Biochemist: The target is an acyltransferase from Bacillota: MKVGDGFTCMGGCNFGSEPYLITFEKNVRLSGNVTFVTHDGGTWAFRDMSEYADVIKYGKIHVGERTFIGCNVTVMPGVKIGKRCVIGAGSVVTKDIPDETVVAGVPARPLMTTQKYADVCLASQKPYDKERYMADKRNYLLEFLVD

The starting minibinder is: GSEMEKLFEKLKKVMKKEGFDPRQWKVELVDDIIEVRYLGEAIPFVSVMKTAKEVREFLELIQQ

Modelled complex:
């Protein structure tokens, strides 16, 4: 597995039986229970037939710089995910994702550009005490997120 | 107006063609504002399009 600087992941991620087919560029972040599939095990259903005994089906996976992958995402073989993407939790990624794209769903589909997502997040940001947040995150968040 | 209504009808057709599952995606036109919502998140992802330019940009994005 080729891994760029600043790569982080939470627990429960599965890199499959061919992790050397996976590349993560710099500053990629995975949430929990992300699964990467590098080969099609479905060939098992017919490889006992002599005509198909030697069939193999593999695909490399590439994840571009600064992309975030949400929890419980599955990435299918041969997928190239661009840079600065956001992959919504629970998605199944079956196609290449262009740079700077937010996707979600089963199968994953584009929702907006990453730039538009950033603008929406900024516009909806509730004002907060940045100094308190940085100094005492736990207690501040418990006070700030009152419903 | 009629431009946003025409774009809305086109968007629904393209989203269906591009495999947006209606059980996971909701598309609405209200007061010339188009909203595309993914329904599978605890915090909903919503793309809000207030202009024809924004809708045309979204159409280009999903057809890549």
């Amino acid at each position: 597995m080729k891994v760029g600087d600043g790569f982080t992941c939470m627990g429960g991620c599965n890199f499959g039986s061919e992790p050397y087919l996976i590349t993560f560029e710099k500053n990629v972040r995975l949430s929990g229970n992300v699964t990467f599939v590098t080969h099609d095990g479905g060939t098992w259903a017919f490889r006992d037939m002599s005509e198909y005994a030697d069939v193999i089906k593999y695909g490399k996976i590439h994840v571009g710089e600064r992309t975030f992958i949400g929890c419980n995402v599955t990435v299918m073989p041969g997928v190239k995910i661009g840079k600065r993407c956001v992959i919504g939790a629970g998605s199944v990624v079956t196609k290449d994702i262009p740079d700077e794209t937010v996707v979600a769903g089963v199968p994953a589909r584009p929702l907006m550009t990453t730039q538009k997502y950033a603008d929406v997040c900024l516009a909806s940001q509730k004002p907060y005490d940045k100094e308190r947040y940085m100094a005492d995150k736990r207690n501040y968040l418990l006070e700030f997120l009152v419903d | 107006g009629s431009e946003m209504e025409k774009l809305f009808e086109k968007l629904k057709k393209v989203m269906k063609k591009e495999g947006f599952d209606p059980r996971q995606w909701k598309v609405e036109l209200v007061d010339d504002i188009i909203e595309v919502r993914y329904l599978g998140e605890a915090i909903p992802f919503v793309s809000v399009m207030k202009t024809a330019k924004e809708v045309r940009e979204f159409l280009e994005l999903i057809q890549q």

Structural biologist: Every structure and binding outcome here comes from computation rather than experiment.

Biochemist: What is the expected affinity change for the L61→I mutant?

Structural biologist: A predicted decrease. L61, in the binder's second helix, rests against target P110 and M112. With isoleucine there is no reliable pose; its branching near the backbone may fit this spot poorly.

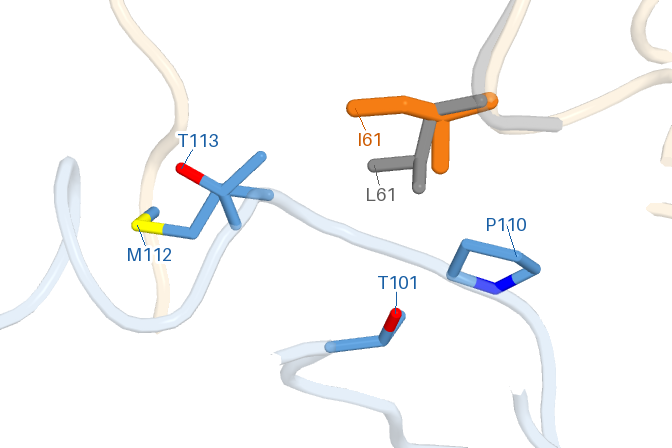
L61→I near target T101, P110 and M112, with the old side chain gray, the new one orange and target residues blue. These views use one predicted model apiece and draw its polar contacts as dashes; the text counts only contacts that most of the models share.

Biochemist: If the working design acquires F45→Y + Q64→Y, which way does binding move?

Structural biologist: It is predicted to stay about level, so neither is kept. Binder loop position 45 trades target V102 and L111 for Y117. At the binder's tail, Y64 keeps target P98, adds K95 and P110, and hydrogen-bonds to the D96 backbone. Gains and losses may cancel.

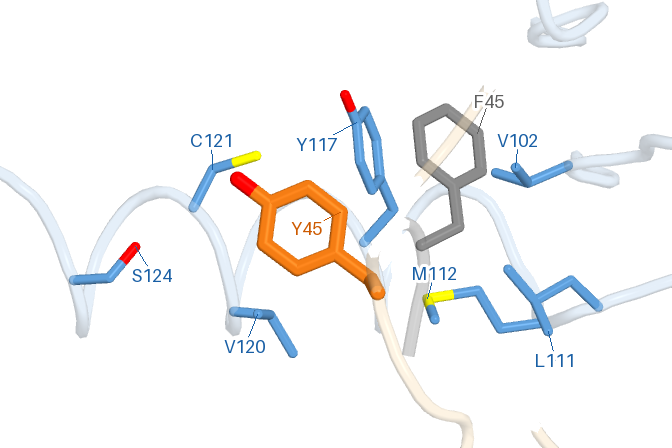
F45→Y near target V102, L111 and Y117.

Biochemist: Can I order F58→R + L61→Y without worrying about losing binding?

Structural biologist: No, predicted binding drops. These second-helix residues cover target P110, L111 and M112. Charge or extra bulk could disrupt that nonpolar fit, but the mutant's placement is uncertain.

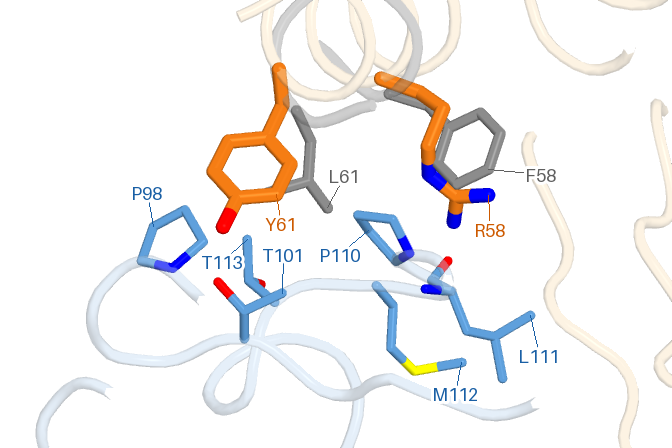
F58→R + L61→Y laid onto the earlier pose, near target P110, L111 and M112.

Biochemist: What happens to affinity with E18→I + L61→P?

Structural biologist: Computed affinity falls, and no clear pose emerges. Binder E18, in the first helix, bonds to target R109 through its backbone, which isoleucine could also do. Proline distorting the second helix is the likelier cause, though this pair cannot establish that.

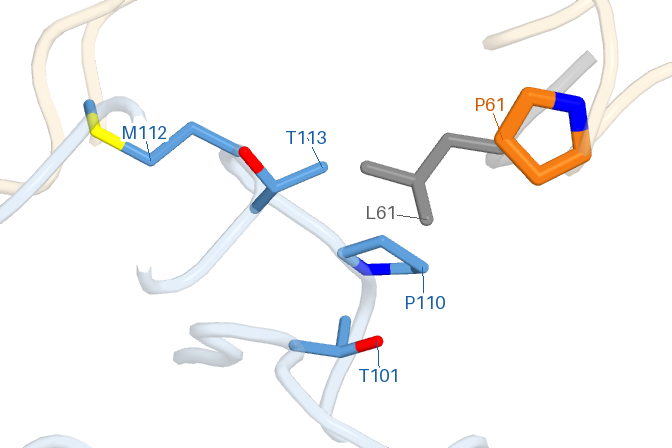
L61→P laid onto the earlier pose, near target P110 and M112.

Biochemist: What change should I expect from S47→D + M49→R?

Structural biologist: Lower predicted affinity. In the binder's third strand, S47 hydrogen-bonds to the target's L111 backbone, while M49 only grazes target K116. Aspartate may fail to replace serine as a hydrogen-bond donor, but without a dependable pose I cannot rule out the arginine.

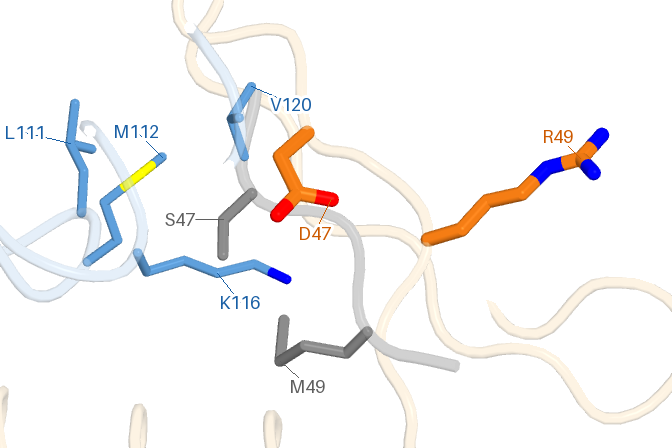
S47→D + M49→R near target L111, M112 and K116.

Biochemist: Suppose the working design takes W25→F + E41→P. Where does binding go?

Structural biologist: Sharply upward in the prediction, and both mutations carry forward. In the binder's first strand, F25 meets target R109 and L111 as tryptophan does. Loop residue P41 gives up a hydrogen bond to the target's A89 backbone. Binder Y38 and F45 gain target L111 and A104, respectively. A smaller ring or stiffer loop may improve the seating, but neither can be credited alone.

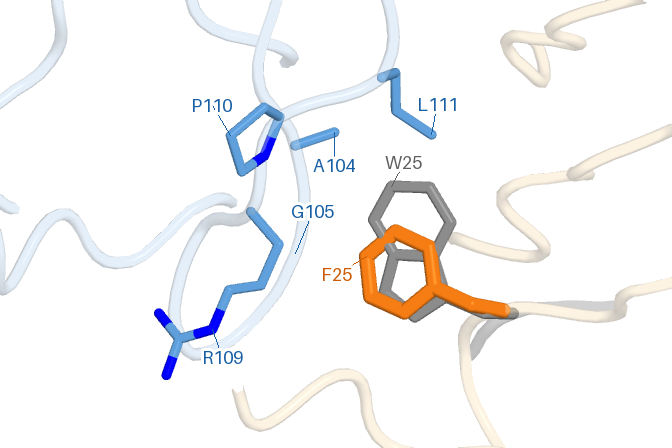
W25→F near target R109, P110 and L111.

Biochemist: Can I order F20→P and expect to keep binding?

Structural biologist: No, modelled binding drops steeply, with no trustworthy pose. F20 extends from a binder loop onto target R109 and P110. Proline removes that broad aromatic face and constrains the backbone, and either could matter.

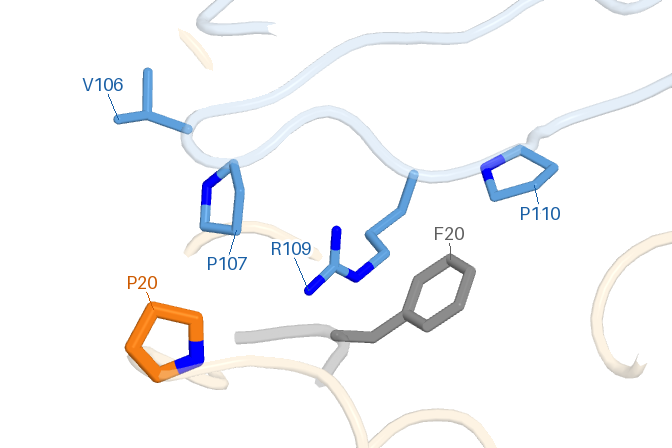
F20→P laid onto the earlier pose, near target R109 and P110.

Biochemist: How does affinity respond to E18→F + E54→K?

Structural biologist: It is predicted to fall a long way. E54, in the binder's second helix, forms a salt bridge with target K116, so lysine would bring like charges together. Position 18 also trades an acid for a bulky ring. The pose is unresolved, and either mutation may contribute.

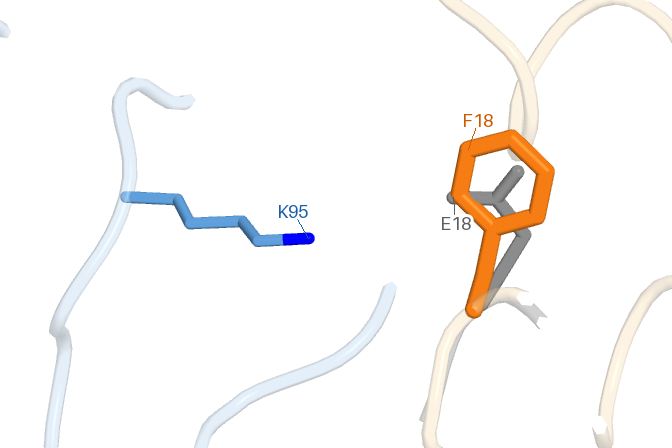
E18→F laid onto the earlier pose, near target K95.

Biochemist: What is the expected affinity change for S47→N?

Structural biologist: A predicted increase, so N47 joins the working design. From the third strand, it keeps the hydrogen bond to the target's L111 backbone, lies against M112 and adds a hydrogen bond to K116. An amide can donate and accept at once, which plausibly lets it serve both partners.

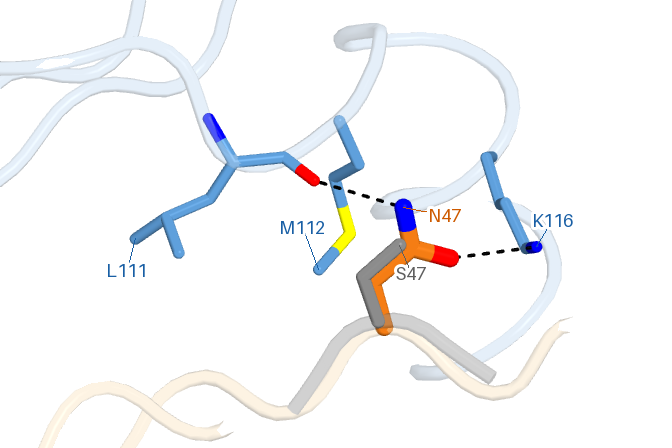
S47→N near target L111, M112 and K116.

Biochemist: If we add Y38→R + E54→K, which direction does binding take?

Structural biologist: Far downward, by prediction. In the binder's second strand, R38 keeps target A104 and L111 and bonds to the A89 backbone, but loses tyrosine's contact with G105. Binder K54 forfeits the salt bridge to target K116. Both mutants with this charge reversal fare badly, which implicates it without isolating it.

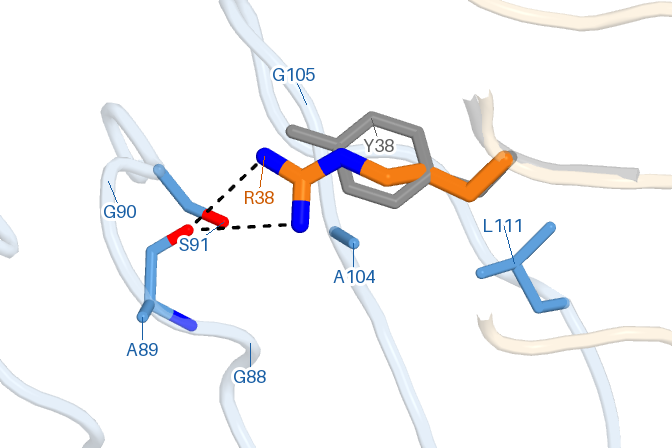
Y38→R near target A89, A104, G105 and L111.

Biochemist: Could I order F58→M without sacrificing binding?

Structural biologist: No, binding is expected to weaken. Methionine still reaches target L111 from the second helix, but binder F45 loses target A104. A rigid ring may support this nonpolar patch better than a flexible chain does.

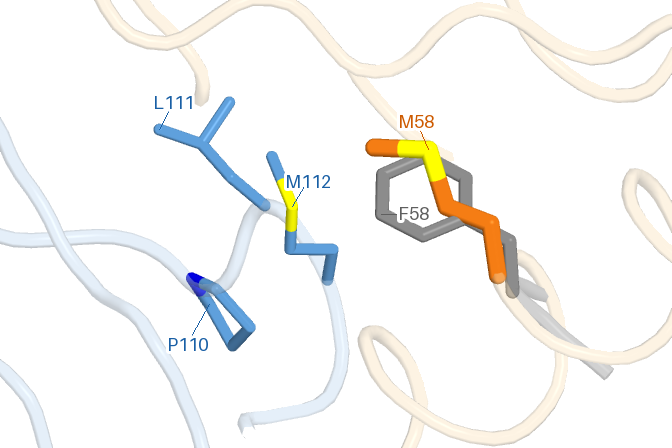
F58→M near target P110, L111 and M112.

Biochemist: What happens to affinity when F20→Y + V46→P is introduced?

Structural biologist: Predicted affinity rises greatly, and the working design takes both. Y20 retains the ring contacts with target R109 and P110 and adds a hydrogen bond to the P110 backbone. Loop position 46 only brushes target M112 either way, but its neighbours rearrange: binder A42 gains target G88, and binder I43 gains G88 and V102, while binder F45 leaves those two and A104. Proline may be reshaping the loop, though the two mutations' shares are unknown.

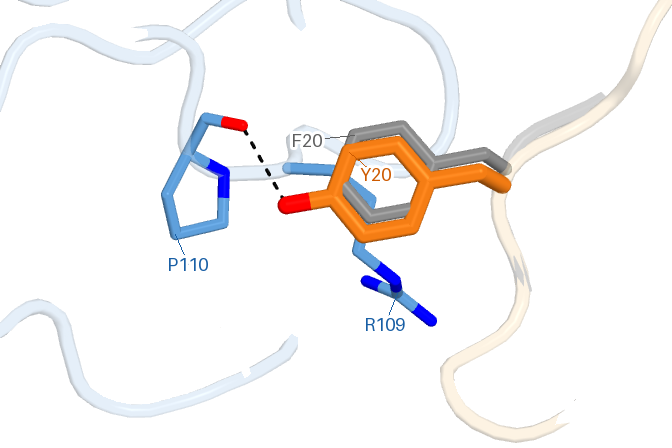
F20→Y near target R109 and P110.

Biochemist: What affinity change is expected for V36→A?

Structural biologist: None to speak of in the prediction, so valine stays. Shortening this second-strand residue nearly removes its contact with target L111. Binder Y38 also loses L111, while binder L61 gains target M112, perhaps compensating.

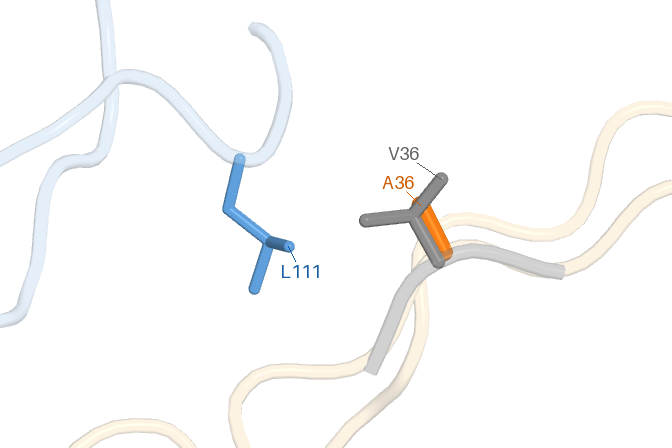
V36→A near target L111.

Biochemist: Were the working design to acquire I43→T, where would binding move?

Structural biologist: Downward, according to the prediction. I43 nestles from a binder loop among target G88, V102, L111 and Y117. Threonine makes no lasting contact, and binder A42 loses target G88. A smaller, polar side chain seems ill suited to this greasy surface.

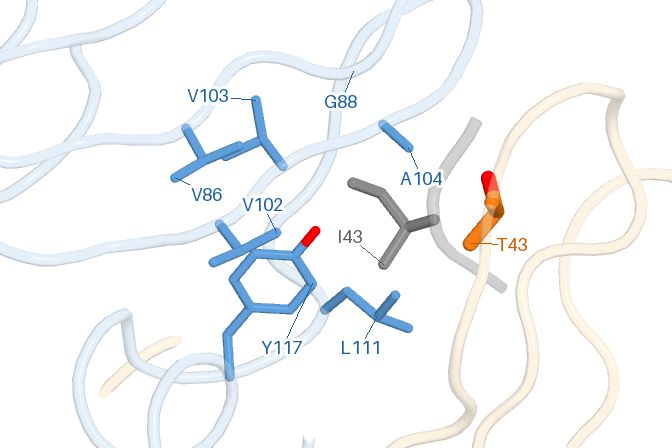
I43→T near target G88, V102, L111 and Y117.

Biochemist: Can I order R37→L without worrying about binding?

Structural biologist: No, computed binding declines. R37, in the binder's second strand, hardly reaches target L111, and leucine has no consistent target contact. The contacts don't explain this result.

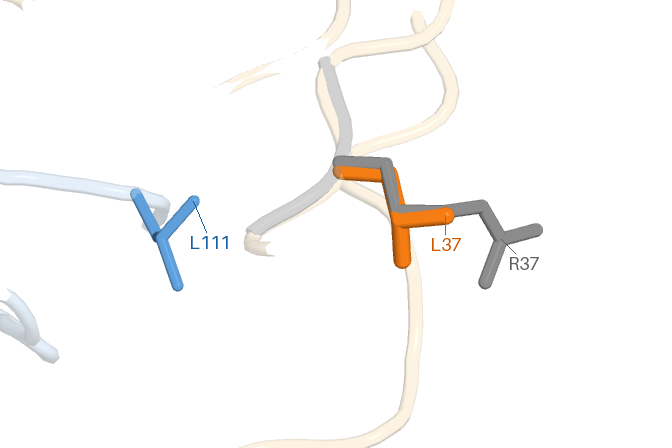
R37→L near target L111.

Biochemist: What does A42→L + I43→Y do to affinity?

Structural biologist: Modelled affinity falls. In the binder loop, L42 keeps target A89 but loses G88, while Y43 abandons isoleucine's contacts apart from a glancing one with target Y117. One or both replacements may be too large to settle there.

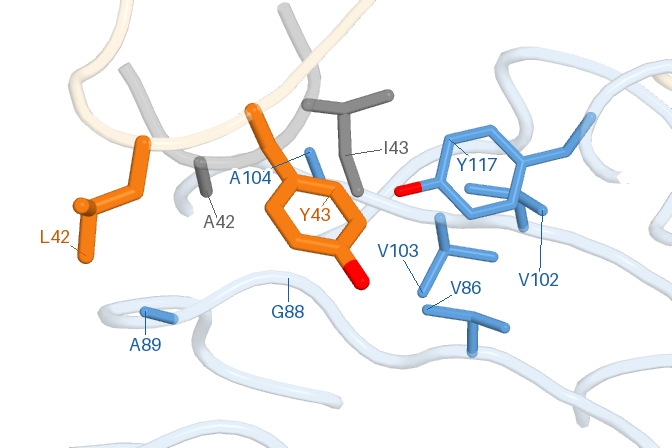
A42→L + I43→Y near target G88, A89, V102 and Y117.

Biochemist: Which design ranks best overall?

Structural biologist: The one carrying F20→Y + W25→F + E41→P + V46→P + S47→N, which is predicted to bind far better than the start.

Its sequence is: GSEMEKLFEKLKKVMKKEGYDPRQFKVELVDDIIEVRYLGPAIPFPNVMKTAKEVREFLELIQQ

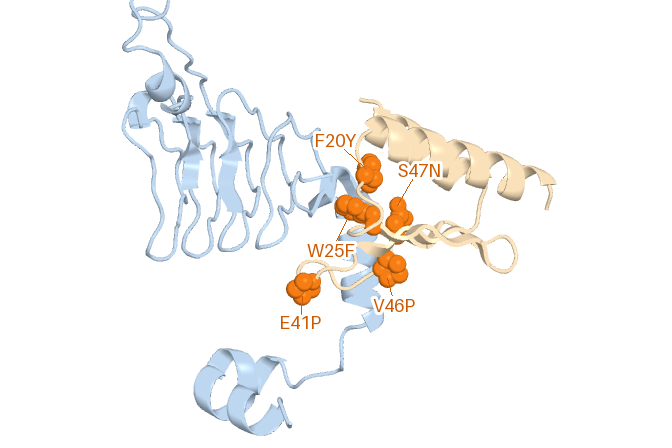
The whole final complex, with the target pale blue, the binder pale orange and side chains that differ from the start as orange spheres.

Biochemist: So what does this target want from a binder?

Structural biologist: The predictions favor aromatic and nonpolar cover over the target strand from R109 to M112, supplied by binder Y20, F25, Y38, F58 and L61. Binder position 43 appears to need a medium-sized hydrophobic residue, such as isoleucine, against target V102, L111 and Y117, whereas position 36 tolerates a smaller one.

Around that core, they favor well-placed polar groups: binder Y20 bonding to the target's P110 backbone, an amide at binder 47 linking the target's L111 backbone and K116, and an acid at binder 54 facing that same lysine. Loop prolines at binder 41 and 46 accompany the largest predicted gains, though neither is assessed alone.

In the binder, the predictions argue against proline at 20, giving up the ring at 58, threonine at 43, leucine at 37 and replacing L61. With less certainty, because the mutations come in pairs, they also disfavor aspartate at 47, extra bulk at 42 and 43, and a positive charge at 54.